User: The target is a YopX protein domain-containing protein from Clostridia, possibly a single domain of it: MNYRIWNKESKSWETKQTAIRSNGSLVLIQGSCQILEPGDYILQWSTGRMDITGLEVYEGDVIESHLGGHIFALNMVVKQGSYQAYCPVDKQYMDNVGFYVSAKGLPDMPLGPVEDYAKVIGNILENPELTEL

The starting binder is an antibody Fv: VH: QVQLVQSGAEVKKPGASVKVSCKASGYTFDKYSDHWVRQAPGQGLEWIGYINVDIDKIYYNQKFKNRVTMTRDTSTSTAYMELSRLRSEDTAVYYCARVILKKSPDGGAKYIWGQGTTLTVSS VL: DIQMTQSPSSLSASVGDRVTITCKASQSVSFFIFDLLNWYQQKPGKAPKLLIYAASNLQSGVPSRFSGSGSGTDFTLTISPVQAEDFATYYCQQTGSKPWTFGAGTKLELK

Predicted complex (target, then binder):
Amino acid sequence: MNYRIWNKESKSWETKQTAIRSNGSLVLIQGSCQILEPGDYILQWSTGRMDITGLEVYEGDVIESHLGGHIFALNMVVKQGSYQAYCPVDKQYMDNVGFYVSAKGLPDMPLGPVEDYAKVIGNILENPELTEL
Amino acid sequence: QVQLVQSGAEVKKPGASVKVSCKASGYTFDKYSDHWVRQAPGQGLEWIGYINVDIDKIYYNQKFKNRVTMTRDTSTSTAYMELSRLRSEDTAVYYCARVILKKSPDGGAKYIWGQGTTLTVSS
Amino acid sequence: DIQMTQSPSSLSASVGDRVTITCKASQSVSFFIFDLLNWYQQKPGKAPKLLIYAASNLQSGVPSRFSGSGSGTDFTLTISPVQAEDFATYYCQQTGSKPWTFGAGTKLELK
């Protein structure tokens, strides 16, 4: 499973080779082995899925929906964790764990077939303005 | 105002090809898709396919398997649909529709329709 | 392919009436909270005009007397109150699964 590392101080992606140890610590392995401080970096996991253009979808990506040939008005953010999603069969919200999408003013939704509807237009780290009103 | 102007009526024999054009006039947009829909005489609507120019993807209704080709010329803001190996059942009015893909306060997409192009296929 | 069944095929109404037109999909056209169904109006000799997208969203410039409802496989277009200019044929269209398919249409005739 791919991941990417954001350096909070430089406000840029880490390009050096890294690894995650069994205890969860993040290390640089290019050159001397160096443990990265947890508070200095943001780790974002890949969903393992591609968007409609073939671009890999990561946690923290901002996506534009092309569902049904339309662009729905609000940008959505890819998230990972616990969420509630509406089940139309049971007509109620149910607890789920995994990747999901969140948008302002809408219930959380399962990630779904991102290859069919999602266009990555940025991410919350490089493009925080994409989630503002 | 944006308008779509389609090429004129066509009369063709079975086995021929037709290429219908759809030219946008007025303000141009960078995010849109062009749809093609047809309507046989006295019948309902049938979706042929579309080009999403924002993501450069083309989707065809498989009913037309290898008989339809959609192209575009961005310099003239013109979309084309070519239908080959014509049959009498291809007799219909062919519409182009441009869906403007932008976020707006109302959350909707703007549809702009051409006037239609009548195709008659007869021996 | 998803089959779209509209009913009725035609109806007559007077100005001021409330009318409903139904559309049933052979399988769900929902994607989570989104119901991928459009409604169009078509007058004779004219191109279709989008009224409703995603089952319930009113297209810009369309009068509020038009409304859409439904989810999954069952959808309704409501016109209330009917006006003289609403004489037309109405089509539903699903955009949940390619090829995108239309209903056969419902002709609204004013008395």

What is the site like?

Expert: It is mostly loops, notably target H66 to L74, I52 and T53, and a largely nonpolar stretch from P107 to P113. Strands contribute the charged E64 and K119. Numbering is sequential along each chain, including VH and VL. All structures and binding effects here are computed, not measured, and may be mistaken.

User: VL L36 in CDR-L1 rests against target L67. If the parent sequence acquires L36N, which way does binding move?

Expert: Downward, most likely, so leucine stays. The candidate cannot be placed reliably on the target, so lost hydrophobic contact is only a possible explanation.

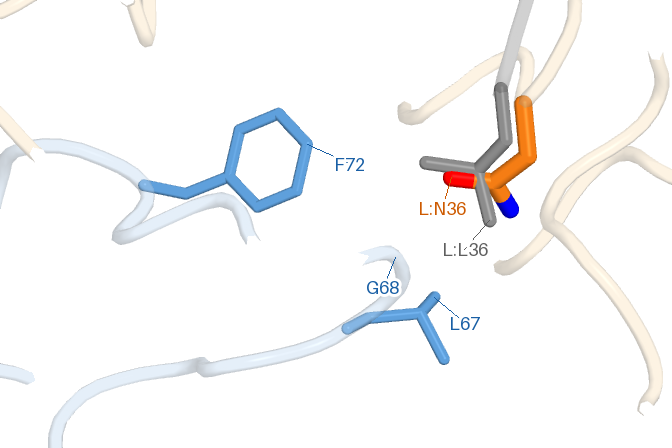
VL L36N, with the old side chain gray, the new one orange, and target L67, G68 and F72 blue. These views use one predicted model apiece and draw its polar contacts as dashes; some don't hold up in repeat predictions, and the text doesn't count them.

User: VH K31 in CDR-H1 forms a salt bridge with target E64 and lies near the like-charged K119. Does K31H favour binding or disfavour it?

Expert: Neither, by prediction, and lysine stays. Histidine makes no lasting contact. Losing an attraction and a repulsion together may roughly cancel out.

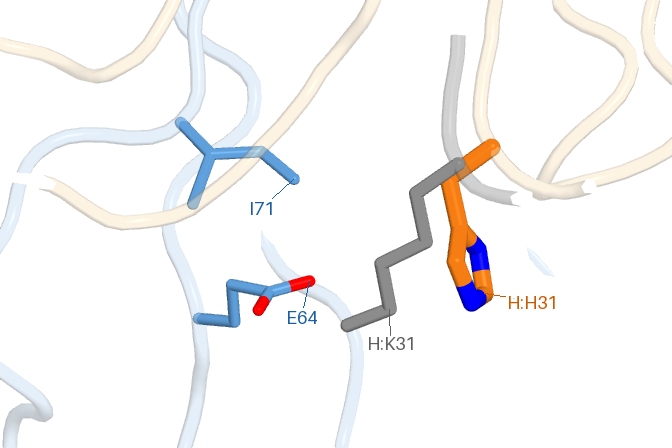
VH K31H with target E64 and I71.

User: VH N52 in CDR-H2 hydrogen-bonds to target H66. Is the N52Y candidate predicted to bind more strongly?

Expert: Yes, far more strongly in the prediction, and it becomes the parent sequence. Tyrosine hydrogen-bonds to the backbone of target H66, L67 and G69 and lies against H66, G69, H70 and I71. VH S33 and H35 also gain hydrogen bonds to the G69 backbone, although VH D54 loses its salt bridge to target K119. The larger side chain probably seats this loop, whose glycines leave the backbone accessible.

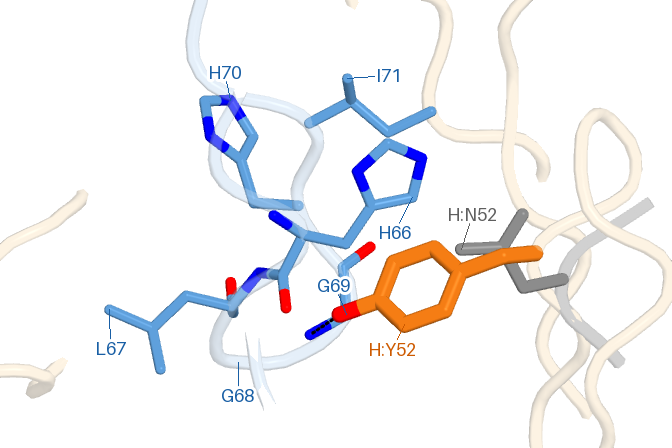
VH N52Y with target H66 through I71.

User: VH I55 in CDR-H2 nestles against target I52, T53, H66 and K119. After I55L, does the binder attach better?

Expert: No, it is predicted to attach far less well. Leucine keeps three of those contacts but loses H66. The binder shifts, and VH S33 and H35 release target G69. Since the two side chains are the same size, branching probably matters.

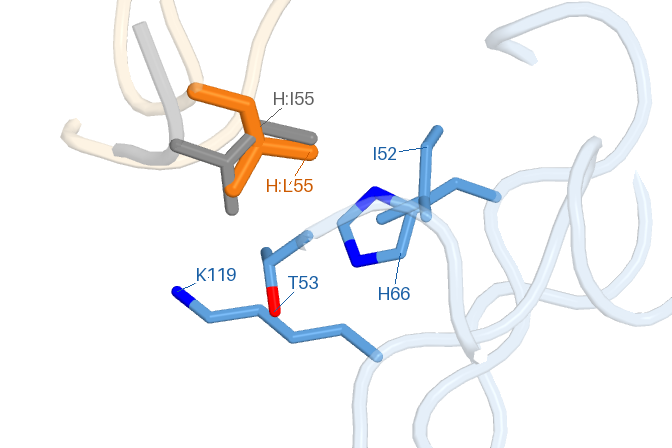
VH I55L with target I52, T53, H66 and K119.

User: VH L101 in CDR-H3 contacts target I71, F72 and A73. How does L101E compare with the parent sequence in affinity?

Expert: It is expected to fall short. In a shifted pose, glutamate hydrogen-bonds to target H66 and touches G69 and I71, while VH H35 and Y52 each lose a bond to the target backbone. A negative charge may be unwelcome in the vicinity of target E64.

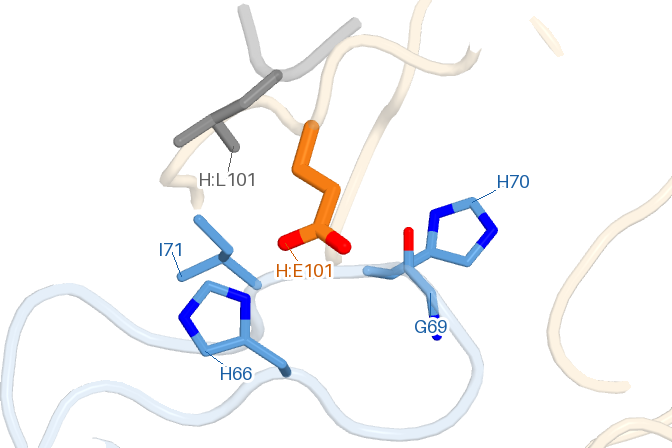
VH L101E with target H66, G69, H70 and I71, the old binder superimposed on the new pose.

User: VH Y32 in CDR-H1 only grazes target I71. Verdict on Y32F?

Expert: Detrimental, as modelled. Phenylalanine finds no stable contact, the binder moves, and the bonds from VH S33 and H35 to target G69 disappear. The hydroxyl may help position CDR-H1.

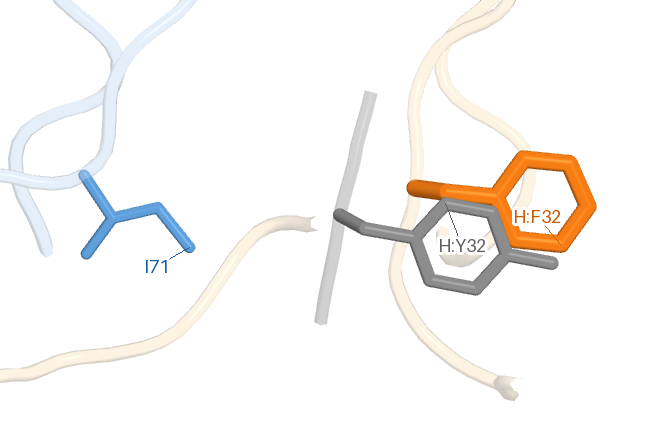
VH Y32F with target I71.

User: Back to VH I55, beside target I52, T53, H66 and K119. If the parent sequence takes I55Y, where does binding go?

Expert: Sharply downward, the prediction says. Tyrosine reaches the same residues, now with a hydrogen bond to H66, but the pose changes. VH S104 gains backbone bonds to target I71 and A73, while VH K31 loses its salt bridge and VH S33 and H35 lose their G69 bonds. The ring may be too bulky for the original arrangement.

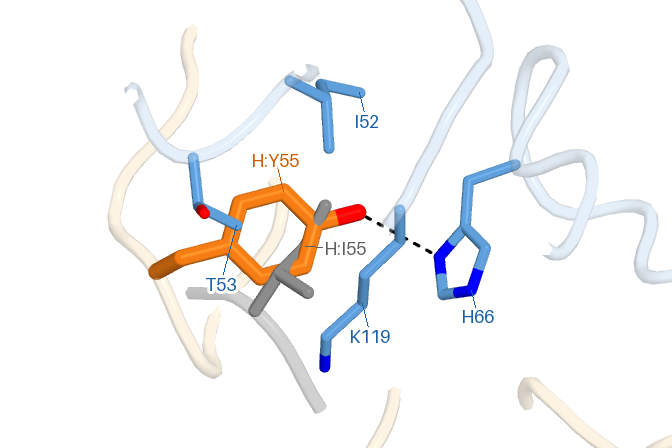
VH I55Y with target I52, T53, H66 and K119.

User: Does VH I55E, replacing that same packed isoleucine, favour binding or disfavour it?

Expert: It strongly disfavours predicted binding, so isoleucine stays. No dependable pose emerges. Together, the three substitutions suggest that this spot needs both isoleucine's shape and its nonpolar surface, despite the nearby target K119.

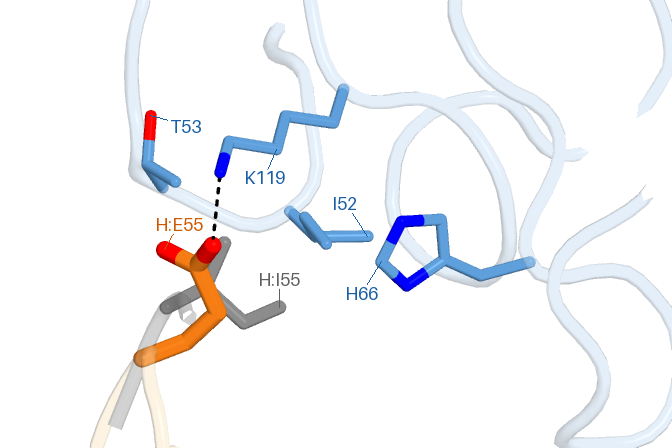
VH I55E with target I52, T53, H66 and K119.

User: VH K31 now leans on target E64 as well as forming the salt bridge. Is K31V predicted to bind more strongly?

Expert: No, far more weakly, as computed. Valine just brushes target H66, the binder shifts, and VH H35 and Y50 lose contact with target G69. The missing salt bridge may contribute, though histidine gives it up at no apparent cost. That substitution is in an earlier parent sequence, where lysine also faces repulsion from target K119.

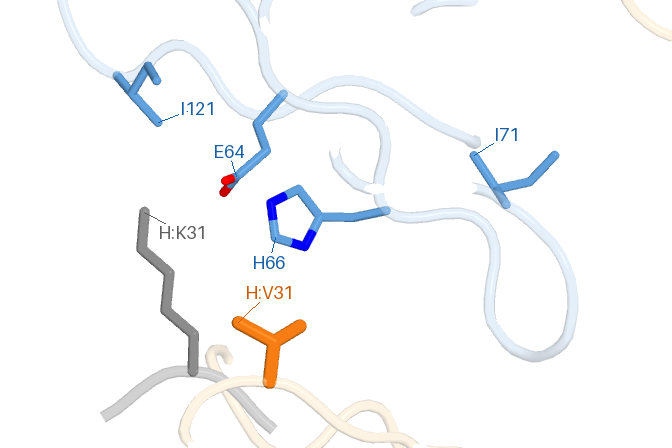
VH K31V with target E64, H66, I71 and I121.

User: VH Y59 in CDR-H2 lightly touches target I52 and D116. Does the binder attach better after Y59D?

Expert: No, it is expected to attach much less well. Aspartate holds no contact, and VH L101 and A109 lose touch with target A73 and H70, respectively. Repulsion from target D116 or loss of the ring's support is plausible, but the contacts do not settle it.

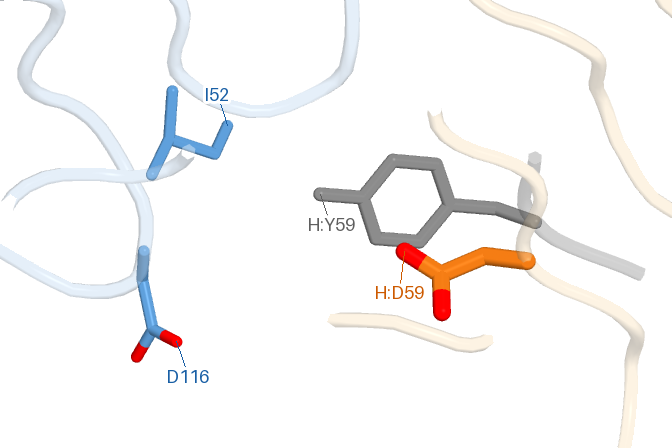
VH Y59D with target I52 and D116.

User: VL F34 in CDR-L1 lies against target L67 and F72. How does the affinity of F34V compare?

Expert: Its predicted affinity falls far short of the parent sequence's. Valine reaches only F72, and the pose shifts, breaking the VH K31 salt bridge and the VH S33 and H35 bonds to target G69. The ring seems to brace the wider interface.

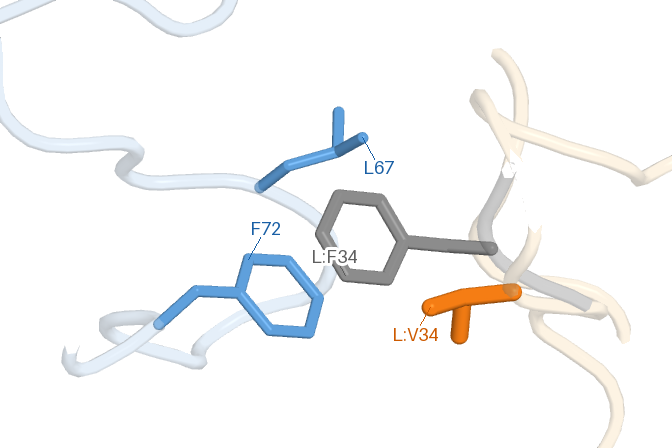
VL F34V with target L67 and F72.

User: VH L101 still sits on target I71, F72 and A73. Verdict on L101K?

Expert: Beneficial, by prediction, and this candidate becomes the parent sequence. Lysine keeps all three contacts and adds a salt bridge to target E64. VH K57, V99 and P105 gain contacts with target I52, H70 and A73, respectively. Lysine's hydrocarbon stem probably stands in for leucine while its tip reaches the acid, which also fits glutamate's poorer showing here.

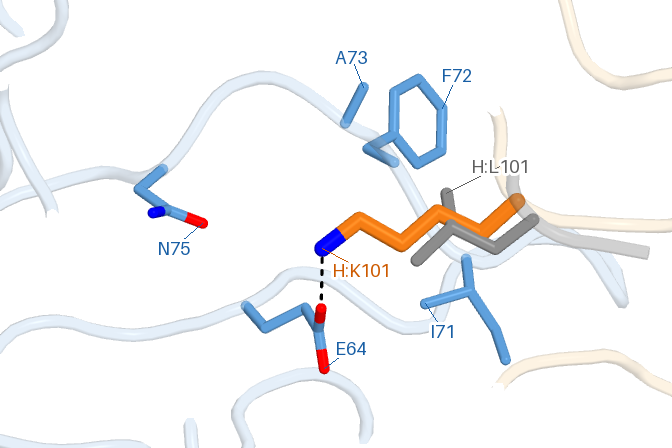
VH L101K with target E64, I71, F72, A73 and N75.

User: VH K103 in CDR-H3 now only skims target A73. With K103R, which way would binding move?

Expert: Steeply downward, as modelled. Arginine makes no persistent contact, and VH V99 and P105 lose their new packing. Its broader tip may disturb CDR-H3, but the contacts hardly explain so large a drop.

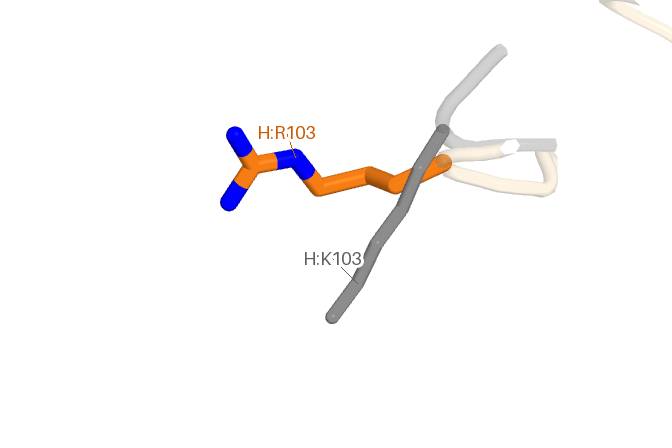
VH K103R, with no target residue near enough to draw.

User: VL T95 in CDR-L3 contacts target G68. Does T95I favour binding or disfavour it?

Expert: It is predicted to disfavour it heavily. Isoleucine touches target H70 instead, while VH Y52 and D54 lose hydrogen bonds to target L67 and H66, respectively. A larger, nonpolar side chain may nudge the loop out of place.

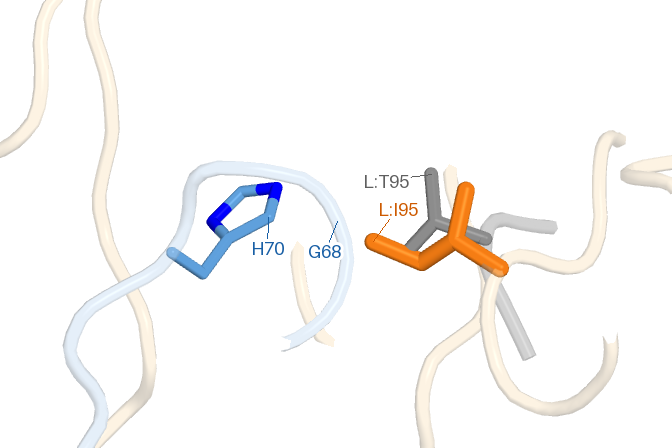
VL T95I with target G68 and H70.

User: VH K102 in CDR-H3 makes marginal contact with target A73. Is K102Q predicted to bind more strongly?

Expert: No, predicted binding is comparable, so lysine stays. Glutamine only grazes target I71 and A73, suggesting that this charge contributes little.

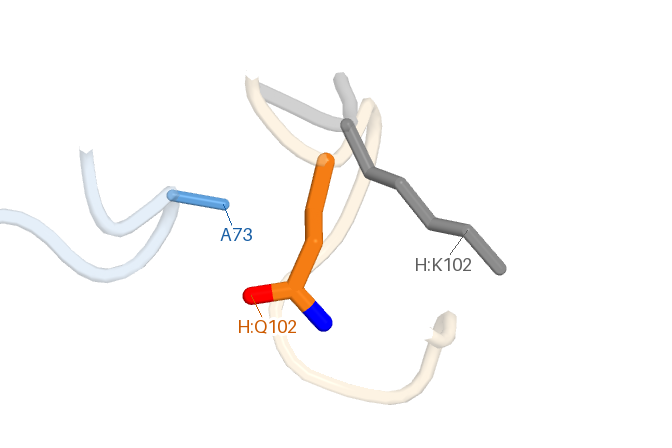
VH K102Q with target A73.

User: Which candidate is best overall?

Expert: The one carrying VH N52Y and VH L101K, predicted to bind far better than the starting Fv: VH: QVQLVQSGAEVKKPGASVKVSCKASGYTFDKYSDHWVRQAPGQGLEWIGYIYVDIDKIYYNQKFKNRVTMTRDTSTSTAYMELSRLRSEDTAVYYCARVIKKKSPDGGAKYIWGQGTTLTVSS VL: DIQMTQSPSSLSASVGDRVTITCKASQSVSFFIFDLLNWYQQKPGKAPKLLIYAASNLQSGVPSRFSGSGSGTDFTLTISPVQAEDFATYYCQQTGSKPWTFGAGTKLELK

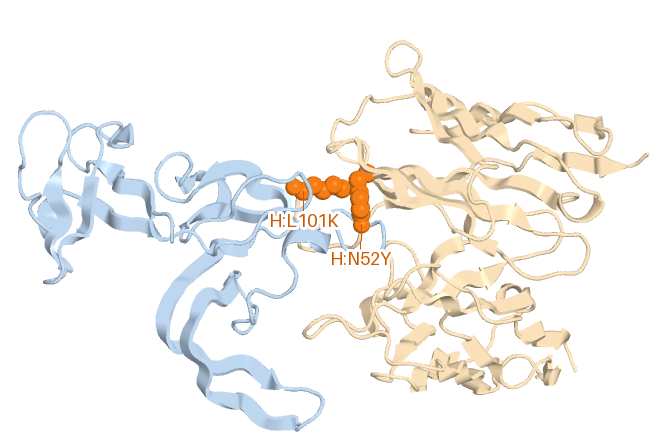
The final complex, with the target pale blue, the binder pale orange, and VH Y52 and K101 as orange spheres.

User: What does this target want from a binder?

Expert: The predictions favour a grip on the backbone around target G69, made by tyrosine at VH 52 with VH S33 and H35. They favour lysines at VH 101 and 31 to pair with target E64, and isoleucine at VH 55 against target I52 and T53. In VL, hydrophobic F31, F32 and I33 cover the stretch from target P107 to P113, although no substitution tests them.

They also favour keeping VH Y32, Y59 and K103 and VL F34, L36 and T95, so a light contact does not make a position free to change. They argue against acids at VH 55, 59 and 101, extra bulk at VH 55 or VL 95, and new contacts that come at the cost of the hydrogen bonds to target G69.